An exposed phenylalanine on a helix marks the binding site of this target, a UspA domain-containing protein from Citrobacter. Nearby runs a strand whose backbone is available for pairing with a 65-residue minibinder.

Target sequence: MHMYKHALLLVQNEIDGVLLLHHAERLAKEMGTQITLGHISSDYRELDYTSDALTRDRQSHEVIEAKAMLSRLAESSSIHVQVKSIISIQRFKDVEAVIQHEDIDLVMLGHKNRLFGVFSSFSFEFINHLSVDVLIKHISTP

Starting binder: MEEHKTFILENKNYRLTIEIIGRYIFLRLTDKAIYGPGEEAPNVVTDDEENFKLVLSFHLKKMFQ

Backbone model:
Amino acid sequence: MHMYKHALLLVQNEIDGVLLLHHAERLAKEMGTQITLGHISSDYRELDYTSDALTRDRQSHEVIEAKAMLSRLAESSSIHVQVKSIISIQRFKDVEAVIQHEDIDLVMLGHKNRLFGVFSSFSFEFINHLSVDVLIKHISTP
Amino acid sequence: MEEHKTFILENKNYRLTIEIIGRYIFLRLTDKAIYGPGEEAPNVVTDDEENFKLVLSFHLKKMFQ
């Protein structure tokens, strides 16, 4: 019997986000689970010792688009959800910091890379690096 | 009453635990070099047979490699 108090949904695109939210609504109704929608964006400014205006513009546009996506998902949800844009150099360390600071006890991910016998996706890295349970949801694509 | 099944496969270095509770499958591979007695690694959780097979395959490869 597992009771989750606060789930972090890591959303990469809006279609996957809708599917993950659908399942998160069950958790909120059945267990009172608090839901946070998150997106991980790369911070090229701290990775690039010398940066230019085009790189900074691309970074800013990516973050703005991600926040707009998270807002649309939150508005479409039947439950109240929090949103969090995570700008990251070291994705797993930065996500782990969020987990600790926000008292997250479940991370939810979609999984698109289903090469048989090979587990080479974003989801696999989270299995190996996070300190909390990870729920992997199958996301069917045409 | 919900179905609750537990399977454990263990060798010198690892303990693989699979719990099935209702529609969810919980898998954890506990590395004994990191975790002490009575401690367990976090779970991978899924309600999808294909995800279960992939995670299990990865855990078995690591356990016996």

At the start, binder Asn43 and Val45 form backbone hydrogen bonds along that strand, at target Val134 and Ile136. Binder Asp47 forms a salt bridge with target Lys137, and binder Phe58 rests against the phenylalanine, Phe124. All structures and outcomes here are computed, so read each effect on binding as a prediction rather than a measurement. Each trial edits the working design, the best so far, and is compared with it.

## Trial 1

What happens when binder Ile34 changes to Lys in a loop, and Lys62 to Tyr in the helix?

Result: The modelled interface improves, and both edits are kept. Lys62 only grazes target Asn128, whereas tyrosine lays its ring against target Phe124 and hydrogen-bonds to Glu125. Binder His59 gains a hydrogen bond to Asn128, while binder Asn51 loses one to target Ile136. Position 34 has no lasting contact either way, so tyrosine is the likelier contributor, though the edits are not tested apart.

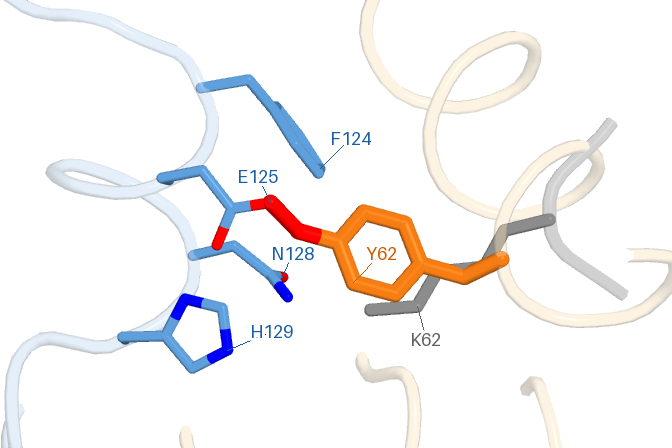
Lys62 to Tyr, with the old side chain gray, the new one orange, and target Phe124, Glu125, Asn128 and His129 blue. Each close-up shows one of several predicted models, with close polar atoms joined by dashes; only those that persist from model to model count as bonds in the text.

## Trial 2

What does removing a loop charge do, with binder Asp48 to Asn?

Result: The edit is predicted to impair binding and is dropped. Both side chains lie against target His138, but binder Thr46 loses its hydrogen bond to the target Ile136 backbone, and binder His59 leaves target Phe124. The negative charge may suit the neighborhood of target Lys137.

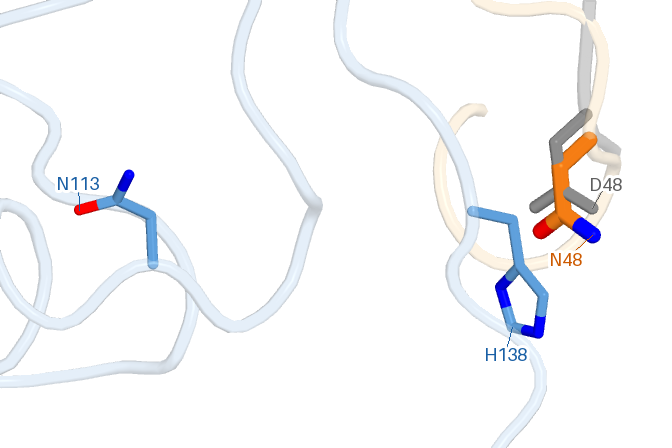
Asp48 to Asn beside target Asn113 and His138.

## Trial 3

How does binder Tyr24 to Gln, in the third strand, fare?

Result: The modelled interface deteriorates, so tyrosine stays. It packs against and hydrogen-bonds to target His23, while glutamine merely brushes target Leu135. Binder Arg23 no longer sits near the like-charged target Arg26, but that relief apparently cannot make up for the ring.

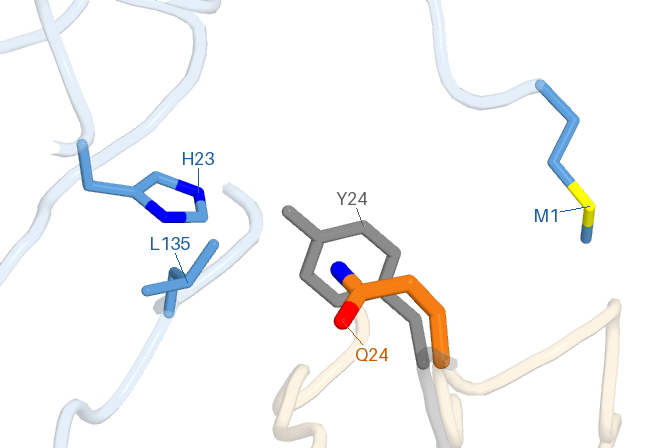
Tyr24 to Gln with target Met1, His23 and Leu135.

## Trial 4

What follows from reversing a charge near the binder's N terminus, Glu2 to Arg?

Result: Predicted binding is about the same, and the edit is not adopted. Neither residue at this loop position keeps a contact with the target, which probably explains the indifference.

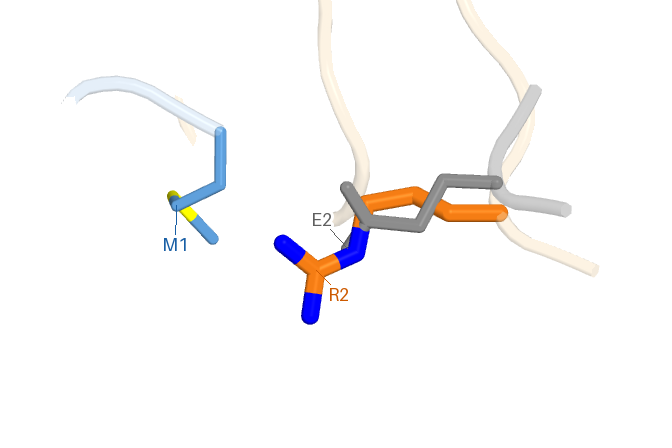
Glu2 to Arg with target Met1.

## Trial 5

What if binder Pro42 changes to Leu in a loop, together with Phe58 to Tyr in the helix?

Result: The pair is predicted to be severely damaging and is discarded. In the working design, Pro42 nestles against target Ser131 and Val132, and Phe58 against Phe124. The variant cannot be placed reliably on the target. A loosened loop or a hydroxyl in a nonpolar contact could be responsible, but neither edit can be singled out.

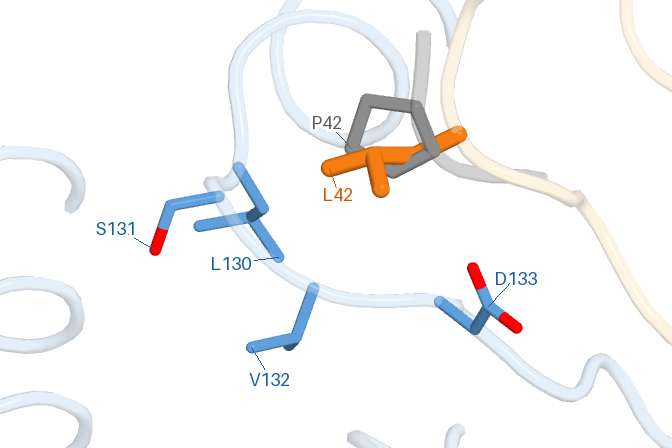
Pro42 to Leu with target Leu130, Ser131, Val132 and Asp133.

## Trial 6

How do binder Phe26 to Leu, in the third strand, and Asp47 to Glu, in a loop, work together?

Result: They are expected to reduce affinity, and neither is kept. The longer glutamate retains the salt bridge to target Lys137 and adds one to target Arg26. However, leucine gives up a faint contact with target Tyr4, and binder Tyr62 loses its hydrogen bond to target Glu125. An extra salt bridge does not guarantee a net gain.

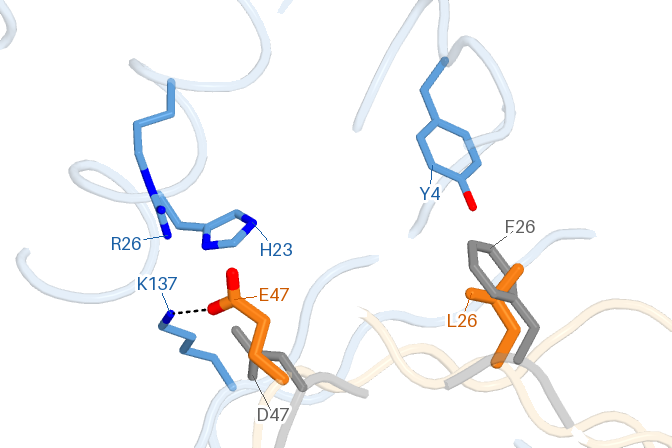
Asp47 to Glu and Phe26 to Leu with target Tyr4, His23, Arg26 and Lys137.

## Trial 7

What comes of binder Asn43 to Pro, just before the fourth strand, combined with Phe58 to Glu in the helix?

Result: The modelled interface deteriorates sharply, and both edits are rejected. No dependable bound arrangement emerges. Asn43 normally hydrogen-bonds to target Asp133 and Val134, and proline lacks both its side-chain amide and its backbone NH. Glutamate would put a charge against target Phe124. Either change could plausibly do the harm.

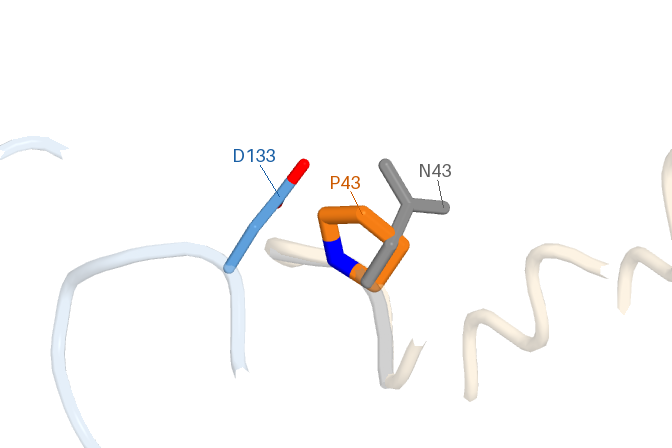
Asn43 to Pro near target Asp133, with the variant laid onto the working design's pose.

## Trial 8

Back in the third strand, what does binder Tyr24 to Asn do?

Result: This edit is predicted to be damaging, and tyrosine again remains. The contacts with target His23 vanish, and asparagine finds no stable replacement. With glutamine also falling short, the position seems to need the ring's reach and surface more than polarity alone.

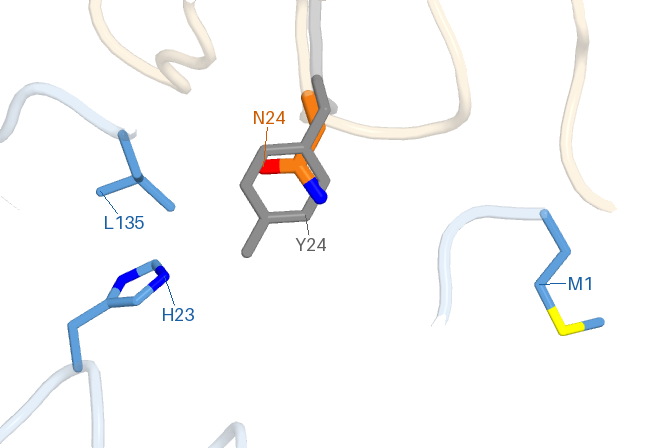
Tyr24 to Asn with target Met1, His23 and Leu135.

## Trial 9

How does the binder helix respond to Phe58 to Met?

Result: The swap is predicted to be tolerated, with no clear gain, so Phe58 stays. Methionine lies against target Phe124 as the ring does, suggesting that a flexible nonpolar side chain can do the same job.

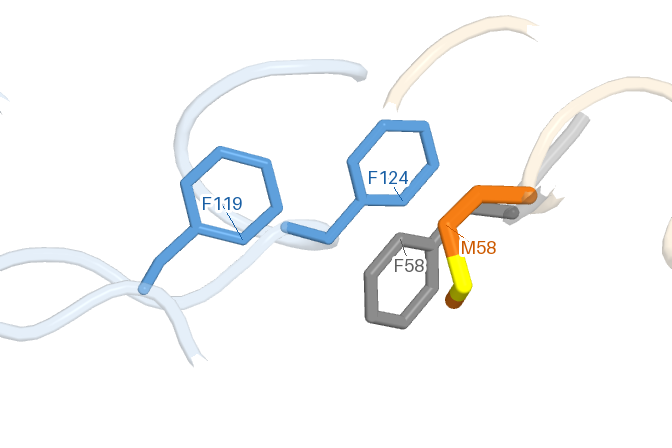
Phe58 to Met beside target Phe119 and Phe124.

## Trial 10

What does a positive charge in the third strand bring, with binder Phe26 to Arg?

Result: It is expected to reduce affinity and is set aside. Phenylalanine only skims target Tyr4, while arginine packs against target His2. The contacts do not explain the decline.

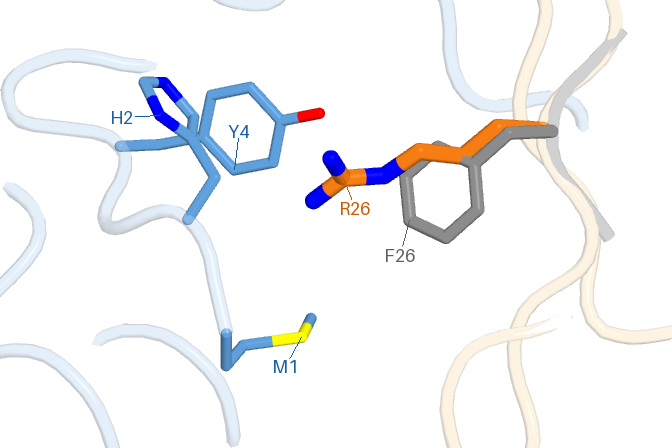
Phe26 to Arg with target Met1, His2 and Tyr4.

## Trial 11

What happens when a polar side chain in the binder helix shortens, Asn51 to Ser?

Result: The edit is expected to enhance affinity and joins the working design. Asparagine makes only glancing contacts here. Serine hydrogen-bonds to target His111 and to the backbone of Ile136 and His138, and packs against Ile136. Binder Asp48 and Glu50 also gain contacts with His138, although binder Val44 loses its packing and Thr46 its hydrogen bond. The smaller side chain probably lets the helix settle against the end of the target strand.

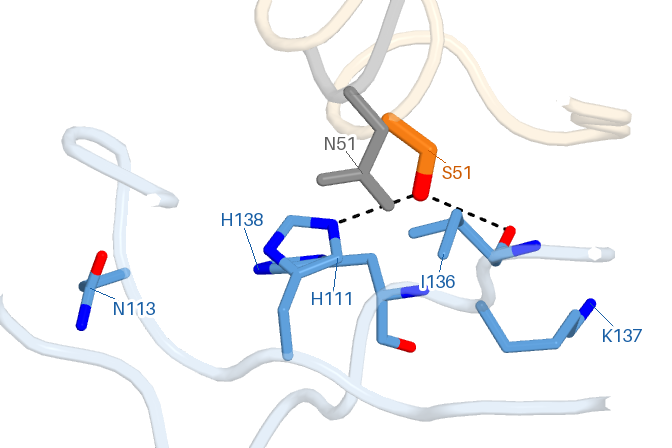
Asn51 to Ser among target His111, Asn113, Ile136, Lys137 and His138.

## Trial 12

What about binder Val45 to Ser, in the fourth strand, along with Leu54 to Tyr in the helix?

Result: Together they are predicted to impair binding, and both are dropped. Serine preserves the strand pairing and adds a hydrogen bond to the target Val134 backbone, but loses valine's packing against Val134 and Leu135. Tyrosine keeps leucine's contact with target His111 and also reaches Phe124. Binder Val44 and Thr46 recover their contacts, while Ser51 loses its bond to target Ile136. The losses seem to outweigh the gains, though each edit's share is unknown.

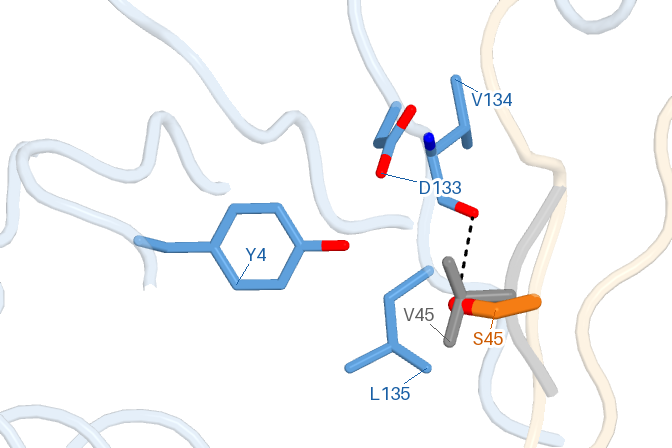
Val45 to Ser with target Tyr4, Asp133, Val134 and Leu135.

## Trial 13

How does a smaller, branched residue fare in the binder helix, with Phe58 to Val?

Result: The modelled interface holds about level, and the working design is unchanged. Valine still meets target Phe124 and also touches Phe116, while binder Arg23 gains packing against target Arg26. As with methionine, nonpolar contact appears to be enough.

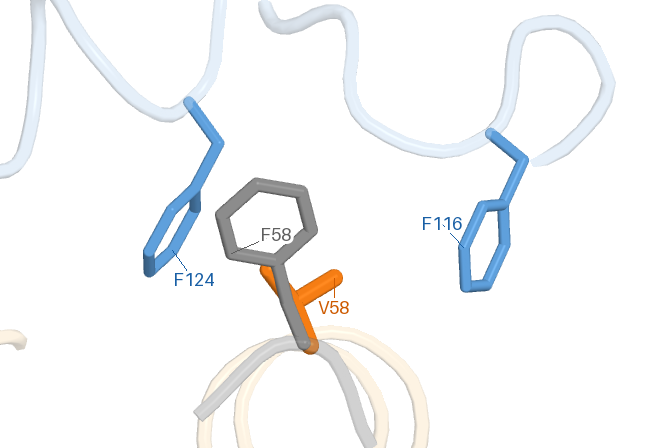
Phe58 to Val beside target Phe116 and Phe124.

## Trial 14

What does trading a methyl for a hydroxyl do in the fourth strand, with binder Val45 to Thr?

Result: The trade is predicted to be damaging, so valine stays. Threonine keeps the backbone pairing and the contact with target Leu135, but not the packing against Val134. Binder Thr46 regains its hydrogen bond to target Ile136 as Ser51 loses its own. This echoes the serine variant and suggests that the position prefers a fully nonpolar side chain.

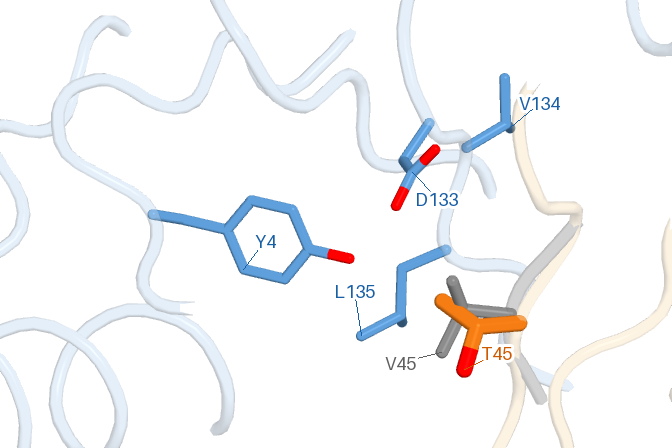
Val45 to Thr with target Tyr4, Asp133, Val134 and Leu135.

## Trial 15

What is the effect of binder Leu29 to Tyr, in the third strand?

Result: The edit is predicted to be advantageous and is carried forward. Leucine has no persistent target contact, and tyrosine only just reaches target Asn128. Elsewhere, binder Arg23 gains packing against target Arg26. These small changes do not clearly account for the benefit, which may be indirect.

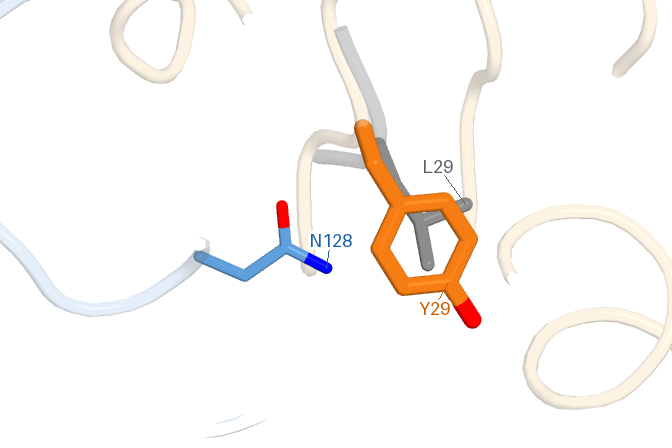
Leu29 to Tyr near target Asn128.

## Trial 16

What if binder Ile21 changes to Thr in the second strand, and Asp48 to Tyr in a loop?

Result: The pair is expected to reduce affinity greatly and is rejected. The variant's position on the target becomes uncertain. In the working design, Asp48 forms a salt bridge with target Lys137, hydrogen-bonds to the His138 backbone and packs against that residue, a role that a bulky neutral ring would probably fill poorly. Ile21 has no regular target contact, but replacing it could disturb the binder's fold, so the cause remains open.

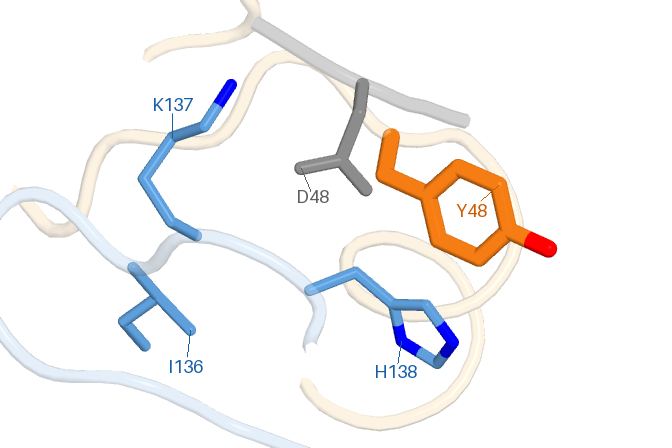
Asp48 to Tyr with target Ile136, Lys137 and His138.

## Trial 17

How does binder Leu54 to Phe, in the helix, turn out?

Result: The modelled interface deteriorates, and leucine is retained. Leucine touches target His111 and Phe119, whereas phenylalanine keeps only His111. Binder Asp47 and Asp48 also lose their packing against target Lys137 and His138, respectively. The larger ring may fit poorly and shift the neighboring loop.

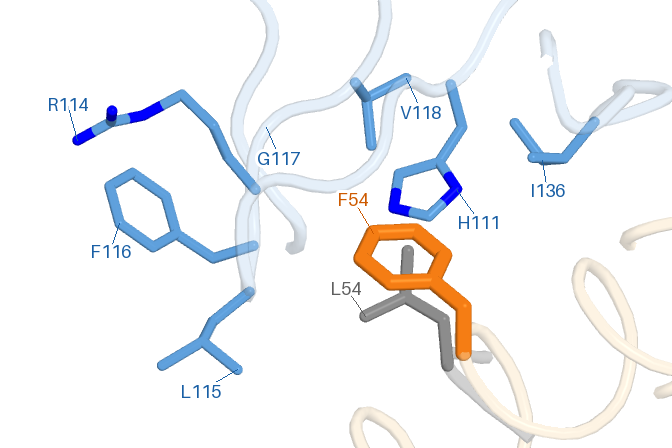
Leu54 to Phe with target His111, Arg114, Phe116, Gly117 and Ile136.

## What the target wants

The best design comes from trial 15 and carries Ile34 to Lys, Lys62 to Tyr, Asn51 to Ser and Leu29 to Tyr. It is predicted to bind far better than the starting design, and its interface is modelled with confidence.

Final binder: MEEHKTFILENKNYRLTIEIIGRYIFLRYTDKAKYGPGEEAPNVVTDDEESFKLVLSFHLKYMFQ

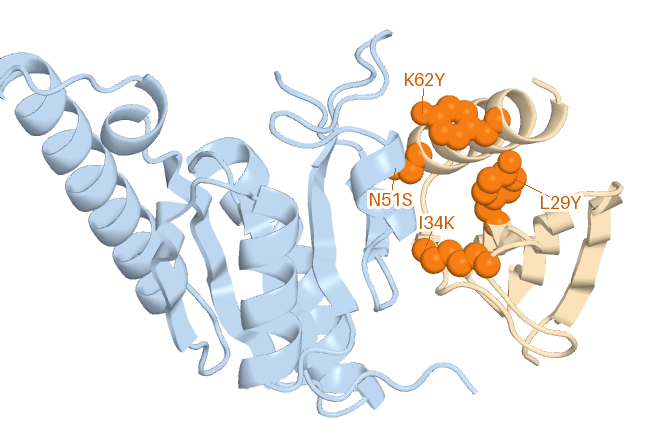
The final complex, with the target pale blue, the binder pale orange and the side chains that differ from the start as orange spheres.

The predictions favor a binder that pairs with the target strand at Val134 and Ile136. Binder Pro42 and Asn43 lead into this pairing, and nonpolar Val45 covers target Leu135. Beyond it, acidic residues at binder positions 47 and 48 meet target Lys137, and a small hydroxyl-bearing residue at 51 bonds to target His111 and the strand's backbone.

On the binder helix, the predictions favor leucine over an aromatic ring at 54. Position 58 accepts Phe, Met or Val against target Phe124, which binder Val55 and His59 also contact. Tyr62 arrives in a favorable pair of edits, although its contacts do not persist in the final model. In the binder's third strand, aromatic residues are preferred: Tyr24, which ends up hydrogen-bonded to target Glu30, Phe26 against target His2, and Tyr29 for less evident reasons.

The changes to avoid, by these predictions, are polar residues at binder position 45, loss of the charge at 48, added bulk at 54 and removal of the rings at 24 and 26. Replacing Pro42 or Asn43, or putting Tyr or Glu at 58, also calls for caution, though that evidence comes only from paired edits.